Side-chain changes in a nanobody against a Bradyrhizobium DUF1330 protein

The starting design was a 120-residue nanobody modelled against a helical stretch and neighbouring strands of its target, a DUF1330 domain-containing protein from Bradyrhizobium. All structures and binding effects here were computed, not measured.

Target sequence: MPKAYWIVHVTVHNEARYPEYLAAAMPVFEKYGANFIVRNGPYEVVEGATRQRNFVIEFKDRTTAMKCYTCADYQAAKAIRQKYSDGDFVIIDGPE

Starting binder: EVQLLESGGGEVQPGGSLRLSCAASGFTLSDYIMSWYRQAPGKQREWVSVIFRSGGASYAESVKGRFTISRDNAKNTLYLQMSSLRAEDTAVYYCARFDDDYGFGGSLSWGQGTLVTVKP

Predicted complex (target, then binder):
Amino acid sequence: MPKAYWIVHVTVHNEARYPEYLAAAMPVFEKYGANFIVRNGPYEVVEGATRQRNFVIEFKDRTTAMKCYTCADYQAAKAIRQKYSDGDFVIIDGPE
Amino acid sequence: EVQLLESGGGEVQPGGSLRLSCAASGFTLSDYIMSWYRQAPGKQREWVSVIFRSGGASYAESVKGRFTISRDNAKNTLYLQMSSLRAEDTAVYYCARFDDDYGFGGSLSWGQGTLVTVKP
């Protein structure tokens, strides 16, 4: 089973309150073994556009990555995240 | 050495109140985002409340209006004032420090926990 990834681009509109989302989501990420392999590092846009914050989060497989997103606890955290930010989320398979 | 020591747990009747304390050492509490989590028997740990470096606070919906997070910077101590306690609030409560706030994938530093039991 190939590993799977969340590729995440987020623009945070309320920097002071965004940690509310982080607090709510962290136990969910721990439960599903999320491995942050890119964690909002410095970047350059070399073509096109991206958002303010950029992440690549690795999971054991596609089923695990999807369960993390769809579970009730993450959906509750997402509701908080969407109050303070806009984001593009892609869940994608890695190579075999 | 970062240490978090919770206290104030105990047995209480429904509708009662408790104040939990978390004594911090090895760091200045107000320099970090601090939070309370809880874990009921057989359940996943869940977020309860967070206090930001600015002193602002936020709460999980299940405790909003009943719990208050606060800190005393002179005593380097975090508090959770709990009121209108219900059976579903029975859990081990943990104090936690965000070791960084750049996103998920970082670590939390945890205390040992203090047990709150709400019984008739």

Numbering runs sequentially along each chain, without an antibody scheme. In the binder's framework, Tyr37 hydrogen-bonded to the backbone of target Ala23, and Trp47 lay against target Glu20, Ala23 and Ala24. In CDR2, Phe52 rested on target Arg17 and Pro19, and Ser58 hydrogen-bonded to target Glu20. In CDR3, Phe98 covered target Leu22 and Ala23, Leu108 touched target Met26, and Phe104 reached target Tyr21, Phe29 and Phe36. Each mutant was compared with the parent sequence, meaning the best design up to that point.

With I33V/Y102F/G105V, predicted affinity rose sharply, and this mutant became the parent sequence. Val33 kept the contact with target Pro19, while Phe102 only grazed target Asn40. Gly105 had made a backbone hydrogen bond to target Arg39, whereas Val105 packed against target Arg39 and Phe55. Added nonpolar contact may have helped, but no single change could be credited.

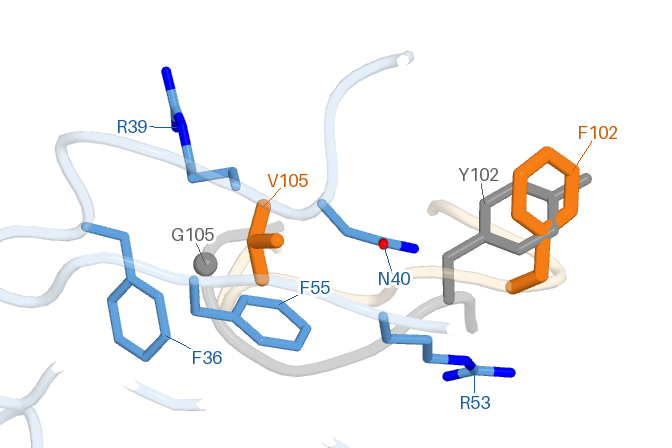
G105V and Y102F near target Arg39, Asn40 and Phe55, with the old binder laid onto the new pose, old side chains gray, new ones orange and target residues blue. Only one of the repeated predictions is pictured each time, with dashes for its possible hydrogen bonds; only those that persist from model to model count as bonds in the text.

Bearing F102L/V105T/G106D, the binder was predicted to bind far less strongly. In the parent sequence, Val105 lay against target Arg39 and Phe55, while Phe102 and Gly106 skimmed target Asn40 and Met26, respectively. The mutant could not be placed reliably, so there were no new contacts to explain the loss.

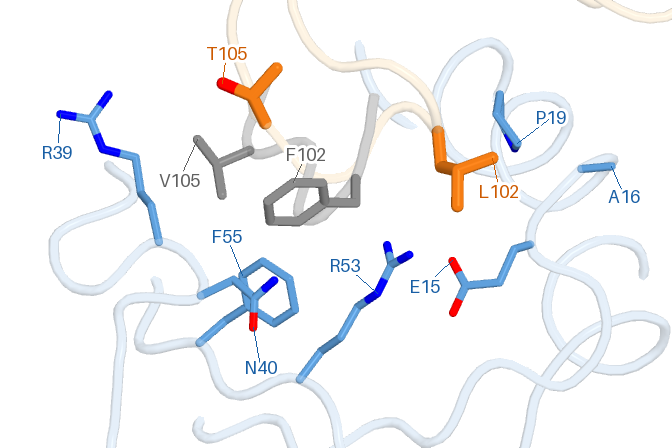
V105T and F102L laid onto the earlier pose, near target Arg39, Asn40 and Phe55.

The F52N/V105L mutant was predicted to bind less avidly than the parent sequence. Asn52 traded the ring's packing on target Arg17 and Glu20 for a hydrogen bond to the backbone of target Ala16. Leu105 left target Arg39 and Phe55 for Leu22, Phe29 and Phe36. The new contacts apparently did not repay the lost ones.

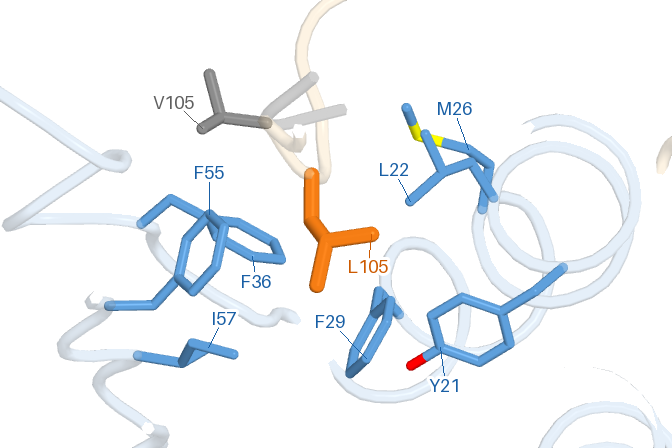
V105L among target Leu22, Phe29 and Phe36.

Once F52Y/F104Y was introduced, the modelled binder held the target more loosely. Tyr52 touched target Ala16, Arg17 and Pro19 but gave up Glu20, as did binder Val50. The ring at 104 moved from target Leu22 to Phe36. Either added hydroxyl could have been responsible.

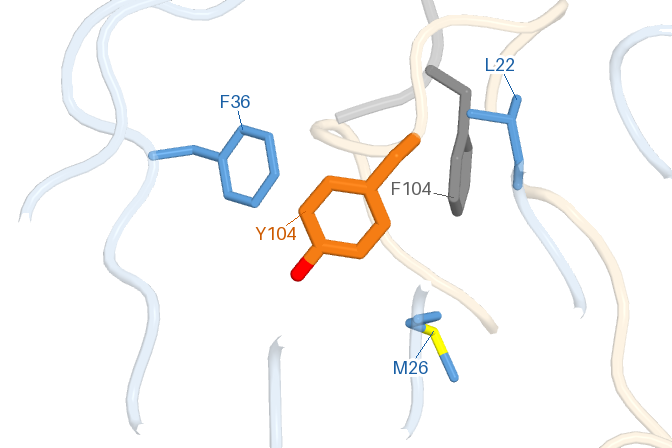
F104Y beside target Leu22, Met26 and Phe36.

The predicted effect of F52Q on affinity was strongly detrimental. Phe52 had leaned on target Arg17 and Glu20, and with glutamine no dependable pose emerged. Charged residues have hydrocarbon stems, and this single change suggested that a flexible amide covered them poorly compared with a nonpolar side chain.

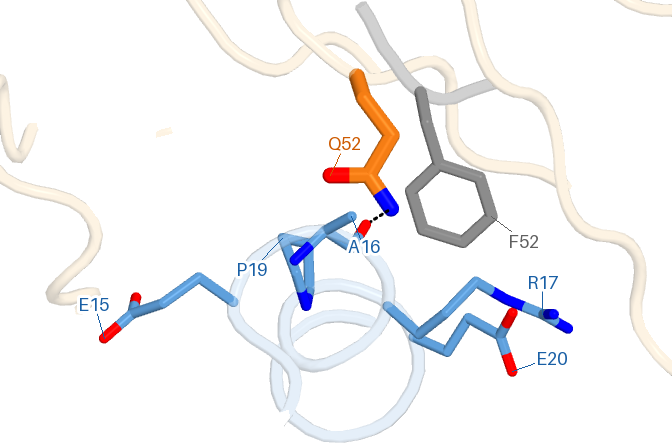
F52Q beside target Arg17, Pro19 and Glu20.

When F52W/F104H was made, the binder was expected to bind much worse. The original phenylalanines had met target Arg17 and Glu20 from position 52 and target Leu22 from 104, and the mutant found no convincing placement. Tryptophan may have been too bulky, or histidine too polar.

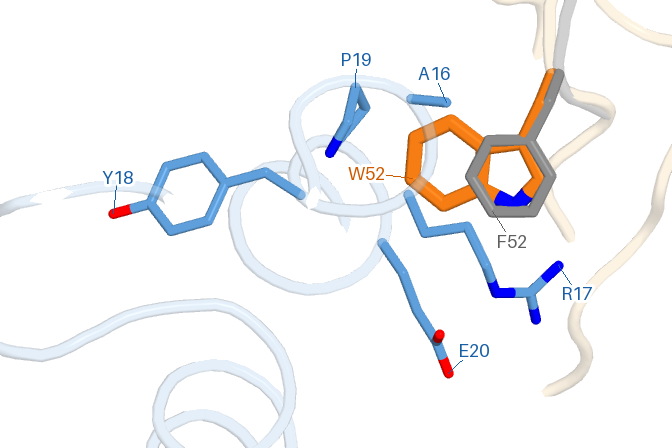
F52W laid onto the earlier pose, near target Arg17, Pro19 and Glu20.

With F98N/L108D, computed affinity fell steeply, and the pose became uncertain. Phe98 had covered target Leu22 and Ala23, and Leu108 had rested on target Met26. An amide and a carboxylate probably suited this greasy helix face badly, since burying polar groups strips away their water without offering new partners.

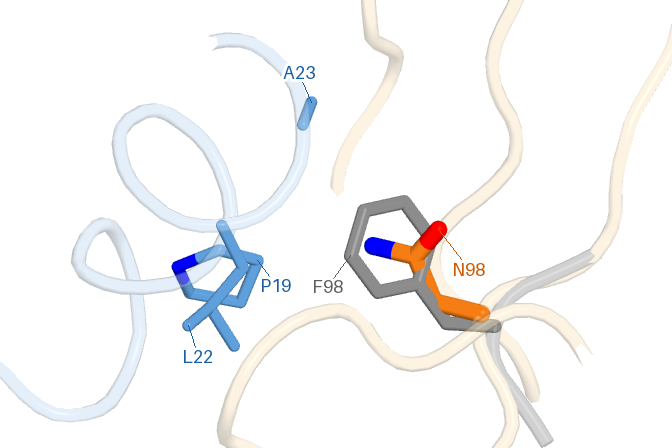
F98N laid onto the earlier pose, near target Pro19, Leu22 and Ala23.

Bearing F52L/L108I, the binder was predicted to bind more strongly, and both changes were carried forward. Leu52 kept target Arg17 and Glu20 and added Pro19, while Ile108 stayed on target Met26. Binder Trp47 also gained target Pro27, and binder Val50 gained target Ala23. Reshaping the pair while keeping it hydrophobic seemed to seat the helix more snugly.

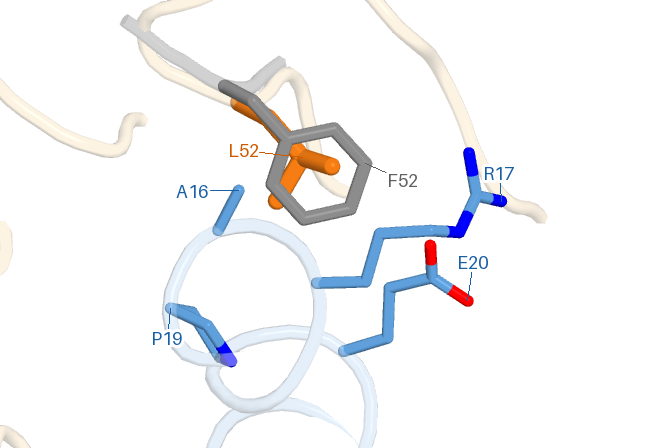
F52L beside target Arg17, Pro19 and Glu20.

The F102Y/V105G mutant was expected to bind about as well as the parent sequence, which was retained. Tyr102 kept target Asn40 but lost Arg53, and Gly105, like the valine by this stage, only brushed target Arg39. That two of the earliest changes could be undone hinted that I33V had mattered, although the background had since changed.

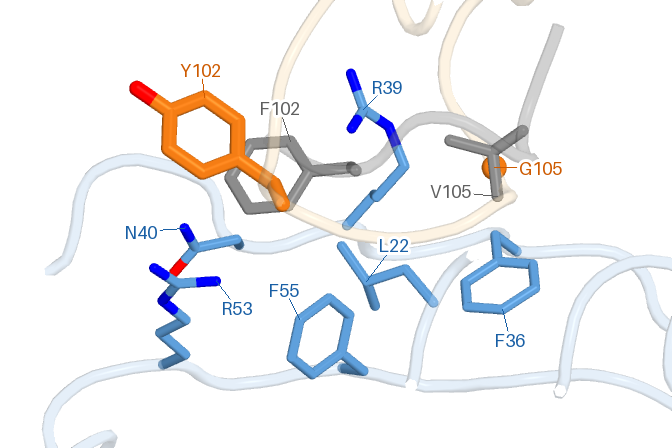
F102Y and V105G near target Arg39, Asn40 and Arg53.

Once S54D was introduced, the modelled binder held the target more tightly, and this became the parent sequence. Ser54 had made no lasting contact, whereas Asp54 formed a salt bridge with target Arg17. The gain belonged to this one change, most plausibly because it paired the charge of an arginine already in contact with binder Leu52.

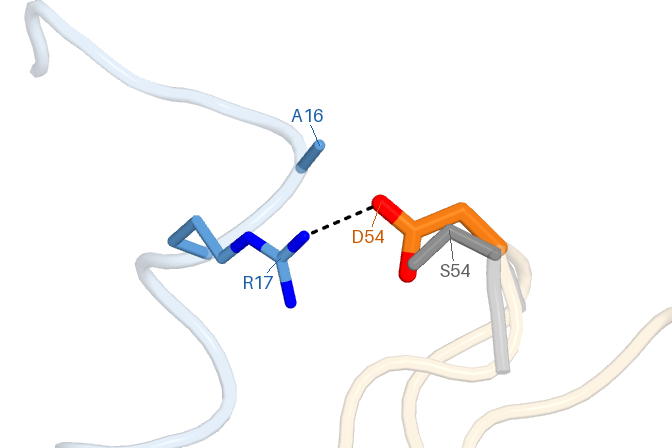
S54D beside target Ala16 and Arg17.

For F102Y, no real effect on affinity was expected. Phe102 had rested on target Asn40, Arg53 and Phe55; tyrosine exchanged Phe55 for Arg39 and hydrogen-bonded to Asn40. Binder Asp100 gained a salt bridge to target Arg39, and binder Asp101 a backbone hydrogen bond to target Arg53. These bonds may merely have replaced bonds to water, and the change was not kept.

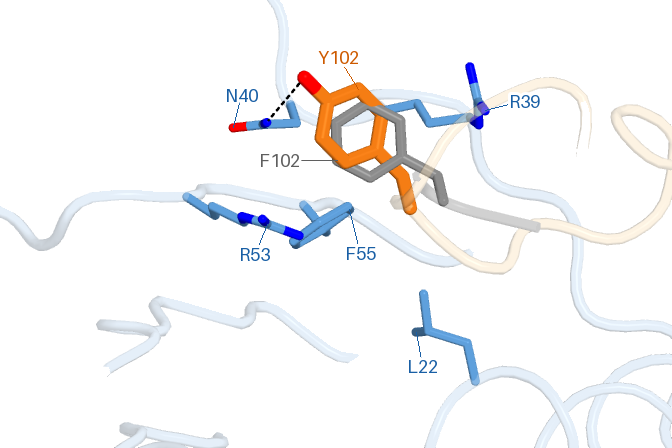
F102Y among target Arg39, Asn40, Arg53 and Phe55.

When F104Y was made alone, the binder was expected to bind about equally well, so Phe104 stayed. The ring held on to target Phe36 and swapped target Phe29 for Arg39. This tolerance pointed to Tyr52 as the likelier trouble in F52Y/F104Y, though that mutant had a different parent sequence.

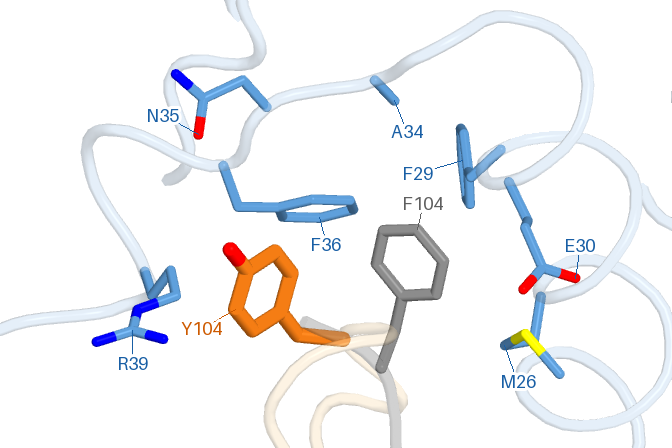
F104Y near target Phe29, Phe36 and Arg39.

With D101L, predicted affinity stayed about where it was. Asp101 had lightly touched target Leu22 and Arg53, and leucine settled against target Pro19 instead. The contacts did not explain why this extra packing brought nothing, and the parent sequence stood.

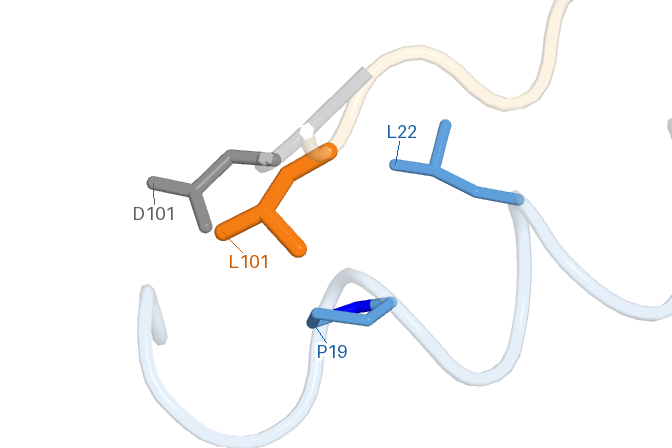
D101L beside target Pro19 and Leu22.

Bearing L52F/F104Y/V105S, the binder had roughly unchanged predicted strength, and the mutant was set aside. Phe52 kept target Arg17 and exchanged Pro19 for Glu20. Tyr104 left target Phe29 and Phe36 for Asn40 and Arg53, hydrogen-bonding to the latter, while Ser105 remained at the fringe of target Arg39. This part of CDR3 seemed to have several comparable arrangements.

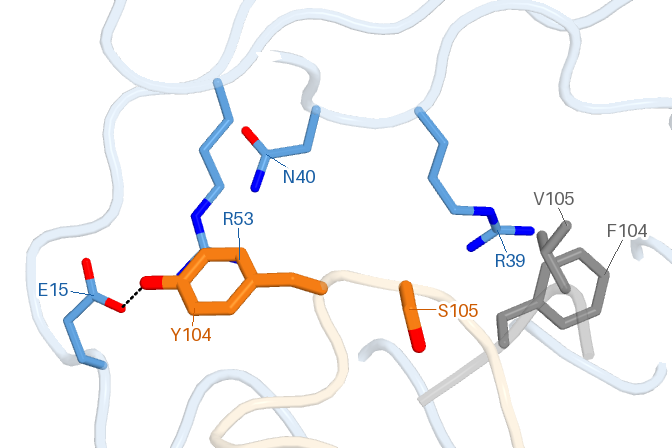
F104Y and V105S near target Arg39, Asn40 and Arg53, with the old binder laid onto the new pose.

The L52S/F104M/V105M mutant was predicted to bind far less avidly than the parent sequence. Ser52 replaced packing on target Arg17 and Pro19 with a hydrogen bond to the target's Ala16 backbone, much as asparagine had. Met104 exchanged target Phe29 for Arg39, and Met105 reached target Met26. Salt bridges from binder Asp54 to target Arg17 and binder Arg45 to target Glu30 also vanished, suggesting a disturbance along the whole helix.

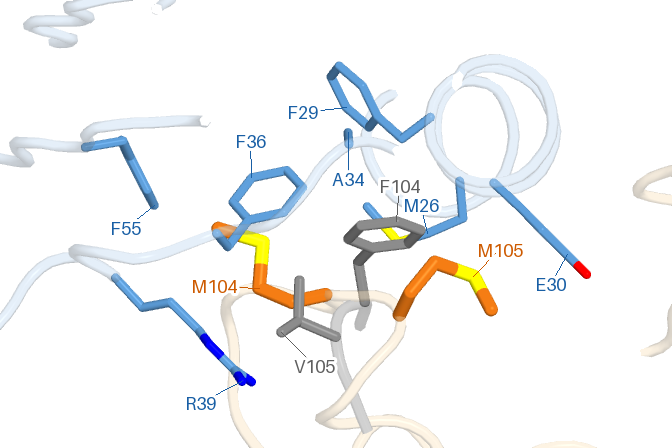
F104M and V105M near target Met26, Phe29, Phe36 and Arg39.

Once L52N/F98D/V105Y was introduced, the binder was predicted to hold far more loosely, with no trustworthy pose. Polar groups replaced the side chains that had covered target Arg17, Pro19, Leu22 and Ala23, and a large ring replaced the valine near target Arg39. Any of the three could have contributed.

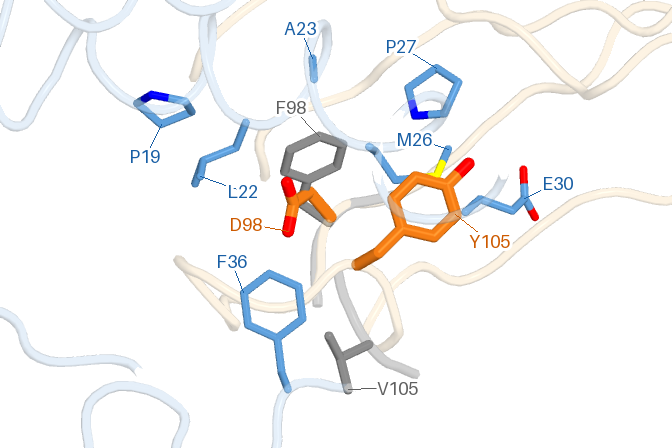
V105Y and F98D laid onto the earlier pose, near target Leu22, Ala23 and Met26.

The computed effect of S58Y/V105W on affinity was severely detrimental. Tyr58 gave up serine's hydrogen bond to target Glu20 for one to target Arg17. Trp105 pressed against target Met26, Phe29 and Phe36, where valine had only grazed Arg39. The lost bond may have mattered, or tryptophan may have competed with binder Phe104 for the same patch.

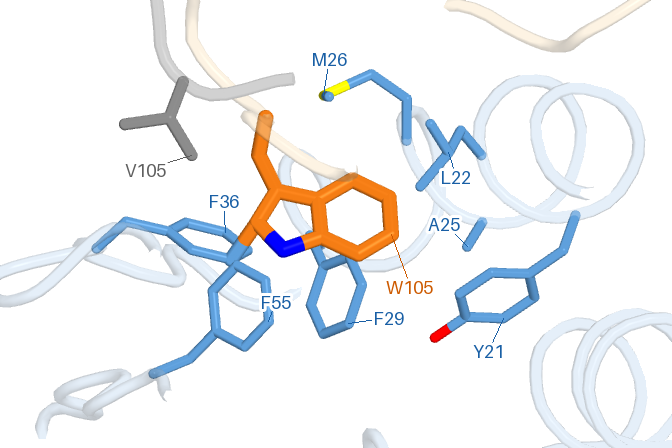
V105W near target Met26, Phe29 and Phe36, with the old binder laid onto the new pose.

When V50Q/F98Y/D101W was made, the binder was expected to bind much worse, and its position could not be settled. Val50 and Phe98 had both sat on target Ala23, while Asp101 had hardly engaged the target. Larger, more polar groups over that alanine were a plausible cause, though the tryptophan could not be excluded.

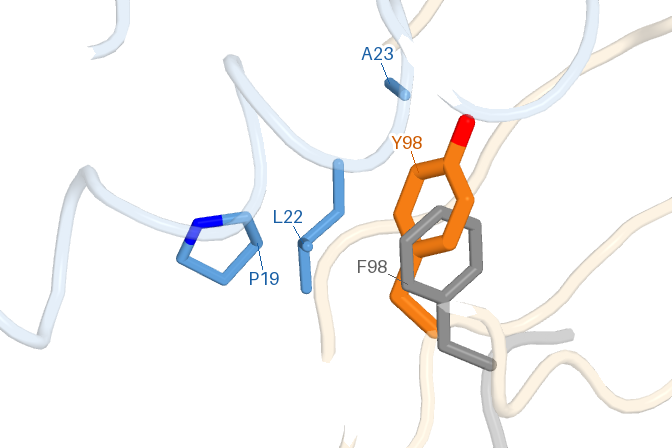
F98Y beside target Pro19, Leu22 and Ala23.

The best design overall carried I33V/F52L/S54D/Y102F/G105V/L108I. It had a confidently modelled interface and was predicted to bind far better than the start.

Final binder: EVQLLESGGGEVQPGGSLRLSCAASGFTLSDYVMSWYRQAPGKQREWVSVILRDGGASYAESVKGRFTISRDNAKNTLYLQMSSLRAEDTAVYYCARFDDDFGFVGSISWGQGTLVTVKP

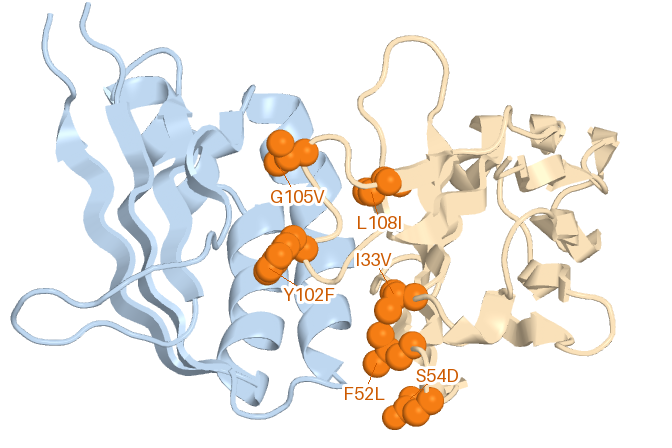
The final complex, with the target pale blue, the binder pale orange and side chains that differ from the start as orange spheres.

For this target, the predictions favored a close nonpolar covering of the helical surface from Pro19 to Pro27, supplied by binder Val33, Trp47, Val50, Leu52, Phe98 and Ile108. They also favored aspartate at binder position 54, facing target Arg17. The best design retained the hydrogen bonds of binder Tyr37 and Ser58 and had a salt bridge from binder Arg45, though none was tested alone. Toward the target's strands the predictions were more permissive, accepting phenylalanine or tyrosine at binder positions 102 and 104, and valine, glycine or serine at 105.

On the binder, the predictions favored leucine or phenylalanine at 52 and argued against glutamine there. On the weaker evidence of combined changes, they also favored avoiding other polar or larger residues at 52, polar replacements at 98 and 108, and anything bigger than valine at 105.